# Reading an Interface Through Its Mutants: Binders for a ZSWIM1/3 RNaseH-like Domain

The target is the ZSWIM1/3 RNaseH-like domain-containing protein from Clupeocephala.

Target sequence: MMRKKHFNCRDSQSVHTLLNGKHQEHVLFYQPYTSDQELMIVLQTPVMKSNMENYAKQLVFVDTTHCVNQYSFPLFTLVVRDDHGRGVPVAYAIVSNESQKTLETVLGIVCEHFPTSPRAFMVDKDFAEINALQKVFPESAILLCWYHVLQAVNRWLSKSESGVHGLSNTQKRNEIISFFGKLKACTSEEDFKATSAEFCQTFKQNPYWPHVV

Starting binder sequence: SLTAEELQADSISVTEALQRAASSDDPSRFLLFLLIVGLQQYALSQGSTVVGRRFERDDDGDLVAIILTRDDESDDVRIYRFTADGLESAERV

Structure prediction before any mutation:
Amino acid sequence: MMRKKHFNCRDSQSVHTLLNGKHQEHVLFYQPYTSDQELMIVLQTPVMKSNMENYAKQLVFVDTTHCVNQYSFPLFTLVVRDDHGRGVPVAYAIVSNESQKTLETVLGIVCEHFPTSPRAFMVDKDFAEINALQKVFPESAILLCWYHVLQAVNRWLSKSESGVHGLSNTQKRNEIISFFGKLKACTSEEDFKATSAEFCQTFKQNPYWPHVV
Amino acid sequence: SLTAEELQADSISVTEALQRAASSDDPSRFLLFLLIVGLQQYALSQGSTVVGRRFERDDDGDLVAIILTRDDESDDVRIYRFTADGLESAERV
């Protein structure tokens, strides 16, 4: 087993070593991994606390790093945009499973450190994450991550049900994705209204739209 | 009419919401879903946040999407109505 790379959450012994070292003072919550309980670690440095106090009022992104190996623990990163539009962390959570109850616990710890609840969270995760956020932050809206919407749309357009699957339809799929991006780029309500009408007209000429047979 | 489960679809994973929309007997649901996400991004760029989403049917039985946004600074609420032809109306509450 290689232990000389950058430290991550792949090994419970590695996590134990991290907690006993330099980062111990930044631990907001620690529940050790045992046969009877899940691992839960919540971390926040003074810089992350400052980022949360300064930039977390409007929108918080929840990023999840998954490891497929049974000894790798998911890392949740809560991220905000700073004054320069850069993503900066406000908290980390490391867990041994992603059940709704586990996420409620770690998000509950993080919630105690928000000066006010964010207006919205941007997520792409399934029910457990969404439901935990809704329970812990009931006043916050849940928004769908645009990047993951585009990925899901592209995956769906590649299926036979779409009517535009396969290599011969690659340009058609790219046109749909590109035109969908035009909606995102609108700068006024009048522009959005006009662009939405054009998108709908173009979309209906697509083989996906129901055919009168 | 929309079910409680269909209204909750906007609160679940993007992939599942798209699959439910795409497998509907009414393919305008998929188009409306894309318009809803487009509005979400537009609203964010204008300093507003989507706070409500739902489908309903109009008097002709055609599917309509209703979206509420709230301005991040003023808390003003707007209601957007989408049909399969695009944005139909935008009104202050």

The structures here are computed, and each change in binding is read from how a structure prediction model scores that mutant's interface; nothing has been measured.

## 1. F82W

Does F82W strengthen how the binder holds onto the target? Phe82 sits on the binder's strand 3, with its ring against the target's Phe192.

No, predicted binding gets much weaker, and the starting design remains the running best. Trp82 still packs on Phe192 and also reaches the target's Ser196, so its own contacts don't explain the drop. Elsewhere, the binder's Phe30, Leu35 and Val37 each lose a contact. Perhaps the larger ring fits poorly here.

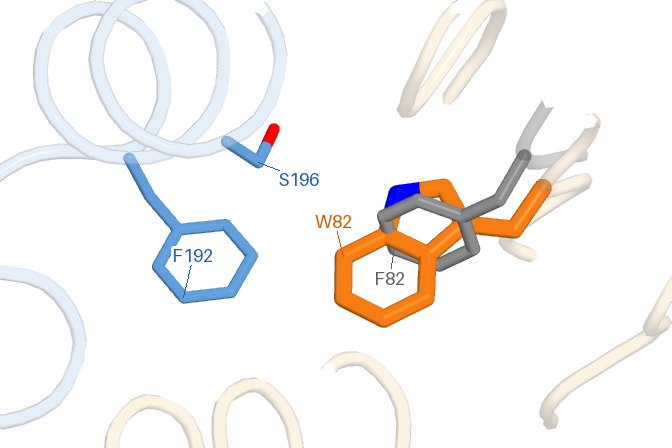
Close-up of F82W, with the old side chain in gray, the new one in orange and the target's Phe192 and Ser196 in blue. In every panel, a dashed line is a polar contact in that particular model; the text counts only contacts that most of the models share.

## 2. A22E and L34M

Kindly let me know what you would expect A22E and L34M, made together, to do to the strength of binding, if anything. Ala22, on helix 2, rests on the target's Trp156. Leu34, on helix 3, packs between the target's Phe180 and Phe199.

Probably strengthen it: the prediction improves, and both substitutions carry forward into the running best. Glu22 now forms a salt bridge with the target's Arg155, pairing opposite charges. Met34 keeps both phenylalanines and adds Val153 and Phe203. Either change could plausibly help, but this mutant can't divide the credit.

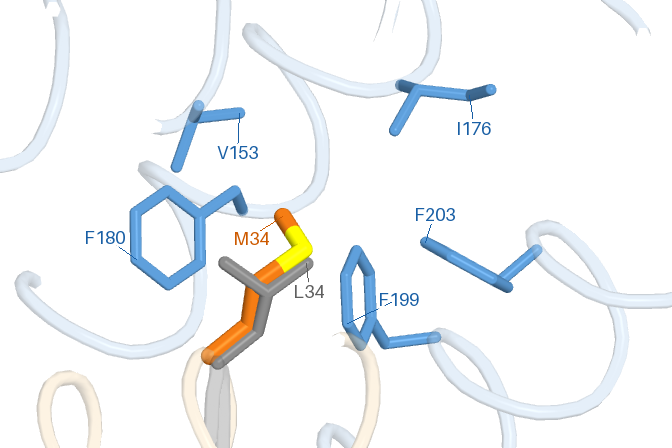
Close-up of L34M among the target's Val153, Ile176, Phe180, Phe199 and Phe203.

## 3. D75Y

How does D75Y alter the way the binder recognises the target? Asp75, on strand 3, forms a salt bridge with the target's Arg119.

Predicted recognition worsens greatly, so the running best keeps Asp75. Tyr75 makes no lasting contact with the target, and the binder's Arg70 and Asp72 lose their packing nearby. The likely reason is charge: tyrosine is neutral and cannot replace the salt bridge to Arg119.

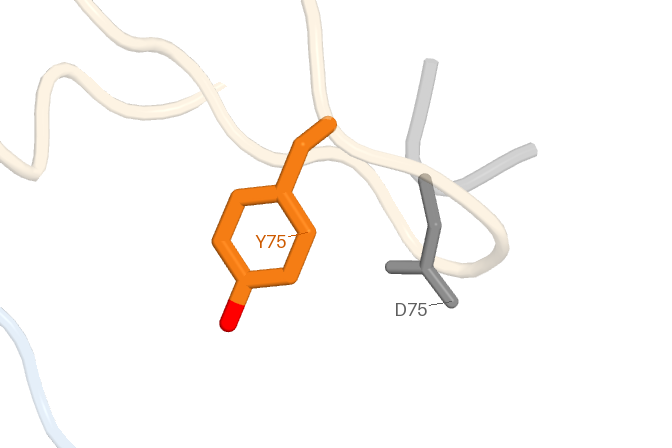
Close-up of D75Y, with the old binder laid onto the new pose and no target residue close enough to be drawn.

## 4. L31V

Is L31V likely to strengthen binding? Leu31, on helix 3, packs on the target's Phe199, Cys200 and Phe203. Valine is also hydrophobic, but shorter.

No, it probably weakens it, and by a large margin; the running best is unchanged. Val31 keeps only Phe203. The shorter side chain probably leaves the surface around Phe199 and Cys200 poorly filled. Farther off, Ala84 also loses the hydrogen bond its backbone made to the target's Lys204.

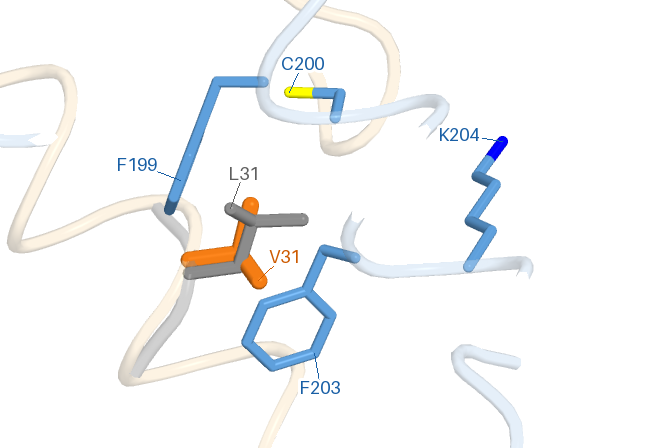
Close-up of L31V beside the target's Phe199, Cys200, Phe203 and Lys204.

## 5. D85W

Does D85W sacrifice binding strength? Asp85 lies in a loop, where it forms a salt bridge with the target's Lys204.

Yes, much predicted strength is sacrificed, and the running best stays as it was. Trp85 still lies against Lys204, but it has no negative charge to offer, which probably accounts for part of the loss. The binder's Met34 also loses contact with Phe199 and Phe203 in the target.

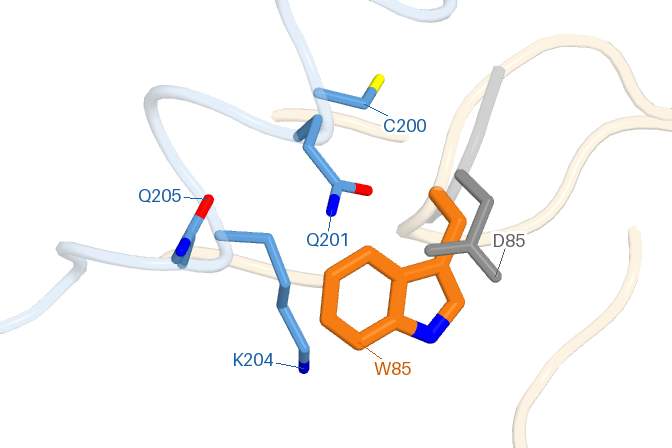
Close-up of D85W near the target's Cys200, Gln201, Lys204 and Gln205.

## 6. L44F, R70K and L87N

Do L44F, R70K and L87N together strengthen how the binder holds onto the target? Leu44, on helix 3, packs on the target's Leu59 and Leu143. Arg70, on strand 2, lies against Arg119, a residue of like charge. Leu87, in a loop, packs on Lys193, while its backbone hydrogen-bonds to Ser196.

No, predicted binding gets far weaker, and none of the three is kept. Phe44 actually gains contacts, with the target's Arg119 and Ala120. Lys70, however, loses its hold on the target, and Asn87 exchanges its packing for a side-chain hydrogen bond to Ser196. Losing the greasy contact at 87 may hurt, but the three effects can't be separated.

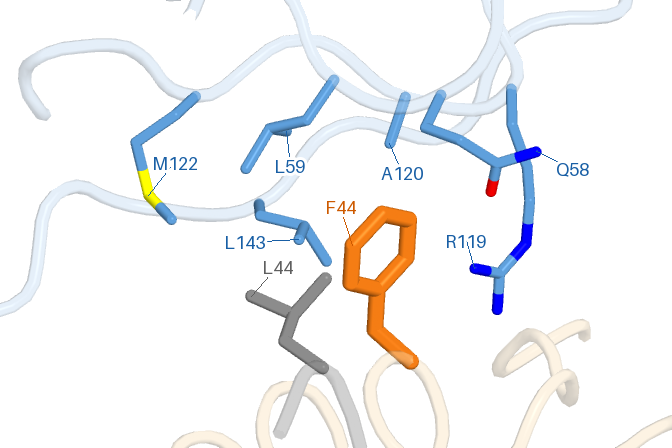
Close-up of L44F near the target's Gln58, Leu59, Arg119, Ala120, Met122 and Leu143.

## 7. F30M

Kindly let me know what you would expect F30M to do to the strength of binding, if anything. Phe30, on helix 3, packs on the target's Val153 and Trp156.

Probably strengthen it: the mutant is predicted to bind better and becomes the running best, now with Met30. The new side chain keeps Trp156 and exchanges Val153 for Phe203. Methionine is flexible as well as hydrophobic, which may help it settle between those two aromatic residues.

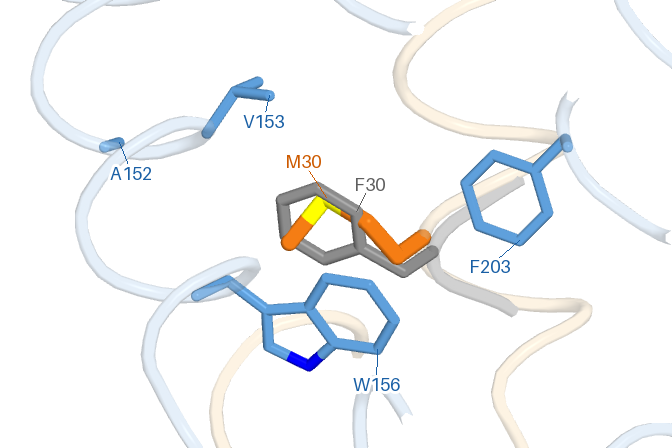
Close-up of F30M beside the target's Ala152, Val153, Trp156 and Phe203.

## 8. F33Y

How does F33Y alter the way the binder recognises the target? Phe33, on helix 3, packs on the target's Val149. Tyrosine keeps the ring and adds a hydroxyl group.

Predicted recognition worsens, and Phe33 stays in the running best. Tyr33 makes only slight contact with Val149 and Leu144. Both are hydrophobic, so the added polar group is probably unwelcome beside them.

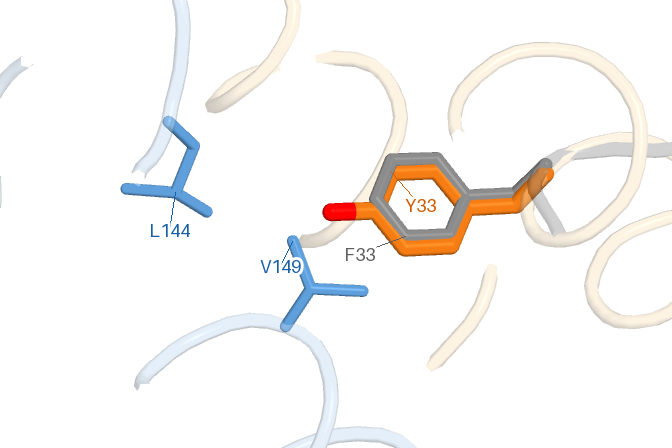
Close-up of F33Y beside the target's Leu144 and Val149.

## 9. L31F and L39A

Are L31F and L39A, made together, likely to strengthen binding? Both residues are on helix 3. Leu31 packs on the target's Phe199, Cys200, Phe203 and Trp209, and Leu39 on its Phe192.

No, they probably weaken it a great deal, so the running best keeps both leucines. Phe31 holds all its former partners except Trp209, while the small Ala39 scarcely reaches Phe192. Lost hydrophobic contact at both positions is a reasonable suspect, though their shares remain unknown.

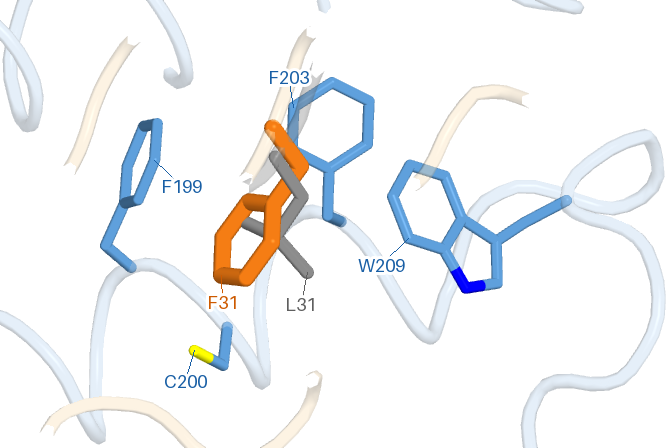
Close-up of L31F near the target's Phe199, Cys200, Phe203 and Trp209.

## 10. F33S, R53K and D71T

Do F33S, R53K and D71T together sacrifice binding strength? Phe33 again packs on the target's Val149. Arg53, on strand 1, grazes Ile142 and Leu143, and Asp71, on strand 2, grazes Arg119.

Yes, predicted strength is sacrificed, and the running best is unchanged. None of the three new side chains keeps a stable contact with the target. Serine is small and polar, a likely poor match for Val149, but the mutant doesn't show how much each substitution costs.

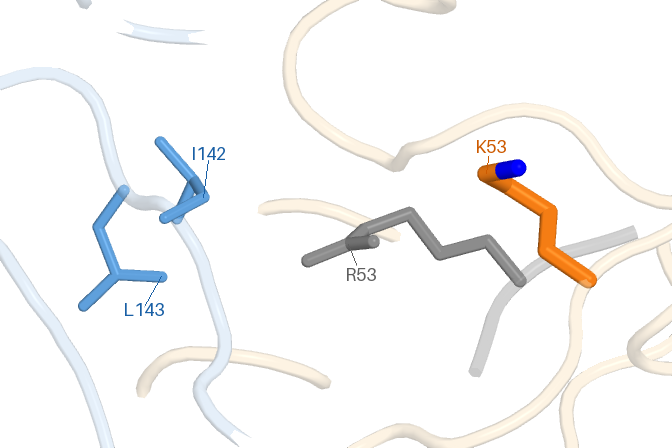
Close-up of R53K beside the target's Ile142 and Leu143.

## 11. D25E and F33Q

Do D25E and F33Q together strengthen how the binder holds onto the target? Asp25, in the loop between helices 2 and 3, has no stable target contact. Phe33 packs on Val149.

No, predicted binding gets much weaker, and neither substitution is kept. Glu25 reaches the target's Glu161, bringing two negative charges close together, while Gln33 loses its hold on the target. Repulsion at one site and a polar side chain at the other may both contribute.

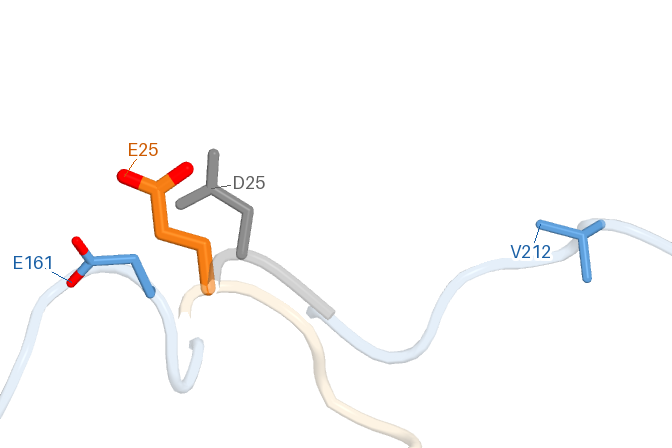
Close-up of D25E near the target's Glu161 and Val212.

## 12. L31I and L35Y

Kindly let me know what you would expect L31I and L35Y to do to the strength of binding, if anything. These helix 3 neighbors share a patch of the target: Leu31 packs on Phe199, Cys200, Phe203 and Trp209, and Leu35 on Ser196, Phe199 and Cys200.

Probably weaken it, and severely; both leucines remain in the running best. Ile31 keeps only Trp209. Tyr35 reaches Leu183 and hydrogen-bonds to the backbone of Ser196, but loses Cys200. The contacts lost at 31 suggest that isoleucine's branched shape fits less well, though Tyr35 may also be to blame.

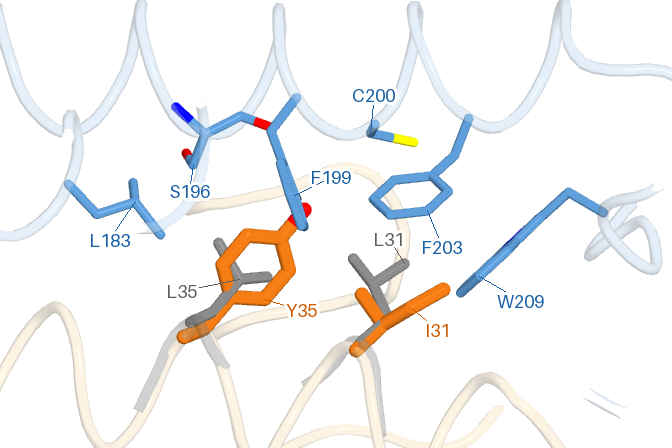
Close-up of L31I and L35Y near the target's Leu183, Ser196, Phe199, Cys200, Phe203 and Trp209.

## 13. Y42L and T49I

How do Y42L and T49I together alter the way the binder recognises the target? Tyr42, on helix 3, packs on the target's residues 186 to 189 and Phe192, and its side chain hydrogen-bonds to the backbone of Glu189. Thr49, on strand 1, packs on Arg119.

Predicted recognition is roughly unchanged, so the running best keeps Tyr42 and Thr49. Leu42 gives up the hydrogen bond but still packs on Thr187, Ser188 and Phe192; Ile49 moves to Ala120. The retained packing may be enough to compensate, or the two substitutions may offset each other.

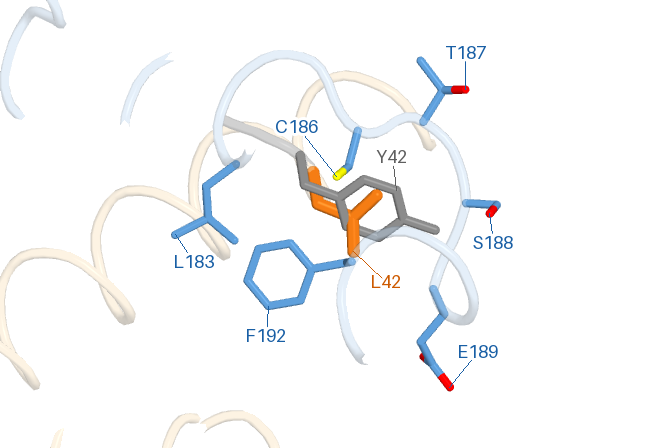
Close-up of Y42L near the target's Leu183, Cys186, Thr187, Ser188, Glu189 and Phe192.

## 14. T15A, R70E and A84H

Are T15A, R70E and A84H, made together, likely to strengthen binding? Thr15, on helix 2, packs on the target's Phe127. Arg70 sits against the like-charged Arg119. Ala84, in a loop, packs on Trp209, and its backbone hydrogen-bonds to Lys204.

Yes, likely: the prediction improves, and all three join the running best. Glu70 now forms a salt bridge with Arg119, replacing repulsion with attraction. His84 keeps Ala84's contacts and adds a side-chain hydrogen bond to Lys204, while Ala15 touches Lys125 as well as Phe127. The charge reversal is an appealing explanation, but it wasn't tested alone.

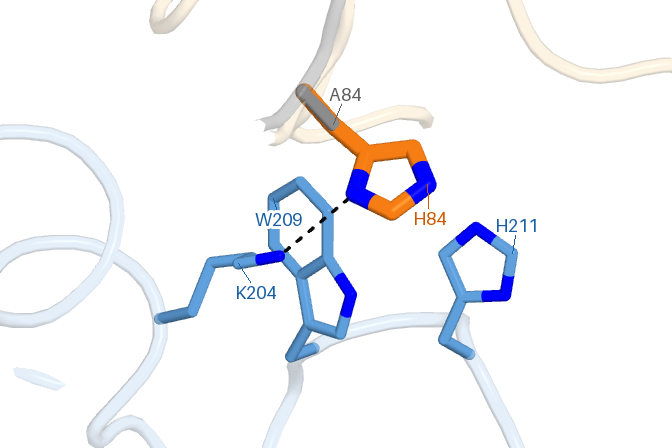
Close-up of A84H near the target's Lys204, Trp209 and His211.

## 15. V14S

Does V14S sacrifice binding strength? Val14, on helix 2, packs on the target's Leu143 and Leu144.

No, predicted strength is preserved, though not improved, so Val14 stays in the running best. Ser14 keeps Leu144 and loses Leu143. Glu22's salt bridge with Arg155 also disappears, as does Arg53's hydrogen bond to the backbone of Ile142. The contacts alone don't explain why these losses cost so little.

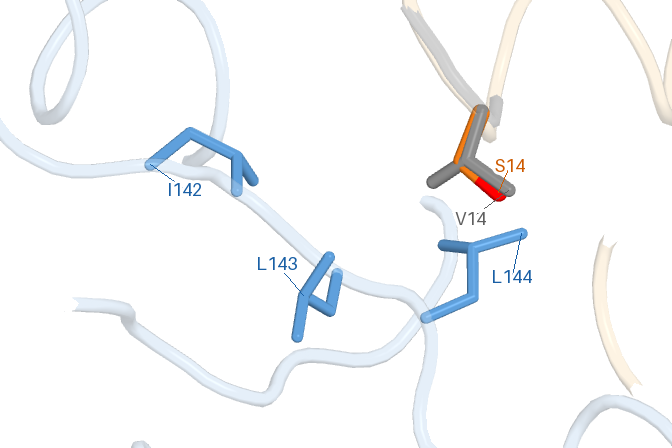
Close-up of V14S beside the target's Ile142, Leu143 and Leu144.

## 16. F33L, L35F and E70Y

Do F33L, L35F and E70Y together strengthen how the binder holds onto the target? Phe33 packs on Leu144 and Val149, Leu35 on Ser196, Phe199 and Cys200, and Glu70 forms its salt bridge with Arg119.

No, predicted binding gets much weaker, and the running best is unchanged. Leu33 loses Leu144, whereas Phe35 keeps its partners and adds Leu183. Tyr70 has no stable target contact. Losing the charge pair with Arg119 is a plausible cause, but not an isolated one.

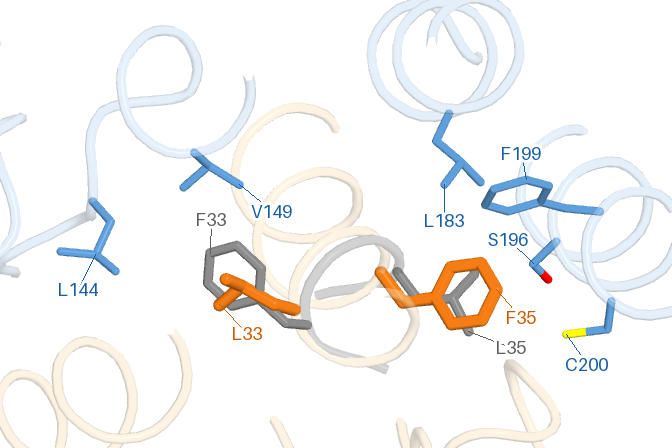
Close-up of F33L and L35F near the target's Leu144, Val149, Leu183, Ser196, Phe199 and Cys200.

## 17. S13T and S45A

Kindly let me know what you would expect S13T and S45A to do to the strength of binding, if anything. Ser13, in a loop, grazes the target's Gln134; Ser45, on helix 3, grazes Cys186.

Probably nothing: the prediction stays about the same, and both serines remain in the running best. Thr13 touches Gln134 just as lightly, and Ala45 lets go of Cys186. Such small changes at weak contacts probably have little to disturb.

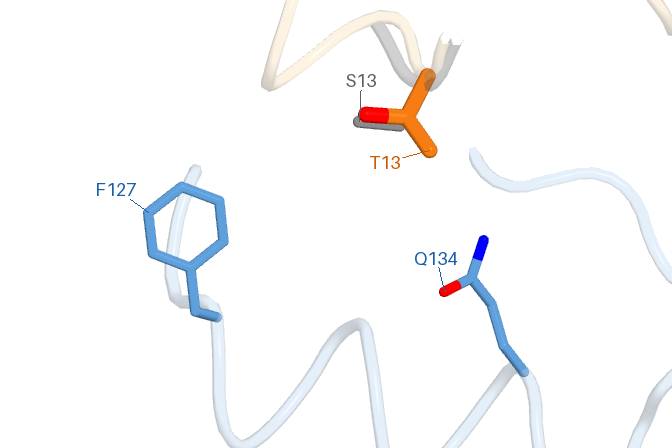
Close-up of S13T near the target's Phe127 and Gln134.

## 18. M34V and L87D

How do M34V and L87D together alter the way the binder recognises the target? Met34 packs on Val153, Phe180, Phe199 and Phe203. Leu87 packs on Lys193, with its backbone hydrogen-bonded to Ser196.

Predicted recognition worsens greatly, and the running best keeps Met34 and Leu87. Val34 retains only Phe180 and Phe199, consistent with its shorter reach, and Asp87 has no stable target contact. Either loss could matter; the mutant doesn't separate them.

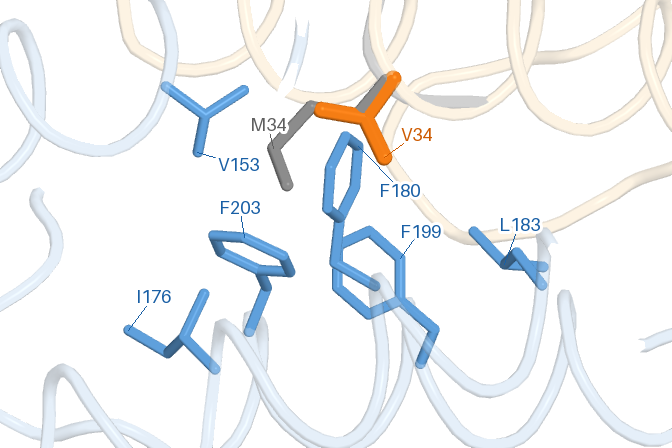
Close-up of M34V near the target's Val153, Ile176, Phe180, Leu183, Phe199 and Phe203.

## The final design

The overall best is the mutant from section 14. It carries T15A, A22E, F30M, L34M, R70E and A84H, and is predicted to bind far better than the starting design.

Final binder sequence: SLTAEELQADSISVAEALQRAESSDDPSRMLLFMLIVGLQQYALSQGSTVVGRRFERDDDGDLVAIILTEDDESDDVRIYRFTHDGLESAERV

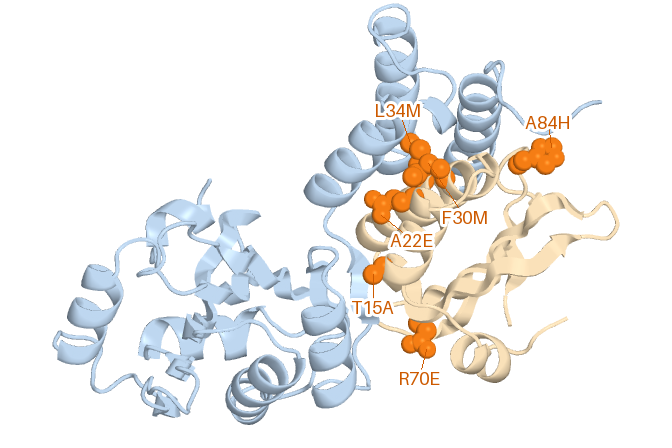
The whole final complex, with the target in pale blue, the binder in pale orange and the side chains that differ from the start as orange spheres.

## What this target wants from a binder

The predictions favor a hydrophobic helix 3 at the center of the interface. Position 31 wants leucine: valine alone costs a lot, and isoleucine and phenylalanine both appear in much weaker mutants. Position 33 favors phenylalanine, since even tyrosine's added hydroxyl is costly. Methionine suits position 30 and probably 34. Leucine is the safe choice at 35, although its replacements were never tested alone.

Around this core, charge should complement the target. Arg119 favors acidic partners, with Asp75 clearly worth keeping and Glu70 probably helpful. Lys204 favors Asp85, perhaps aided by His84. At the edge, Phe82 is preferred to tryptophan, and Leu87 looks worth keeping, though its replacements always came with other changes.

Position 14 tolerates serine, and the paired changes at 42 and 49, and at 13 and 45, make little difference. Above all, avoid shortening Leu31, placing polar groups at 33, or giving up the acids that face Arg119 and Lys204. Extra contacts alone are no guarantee: F82W gains one at its own site and is still predicted to bind far less well.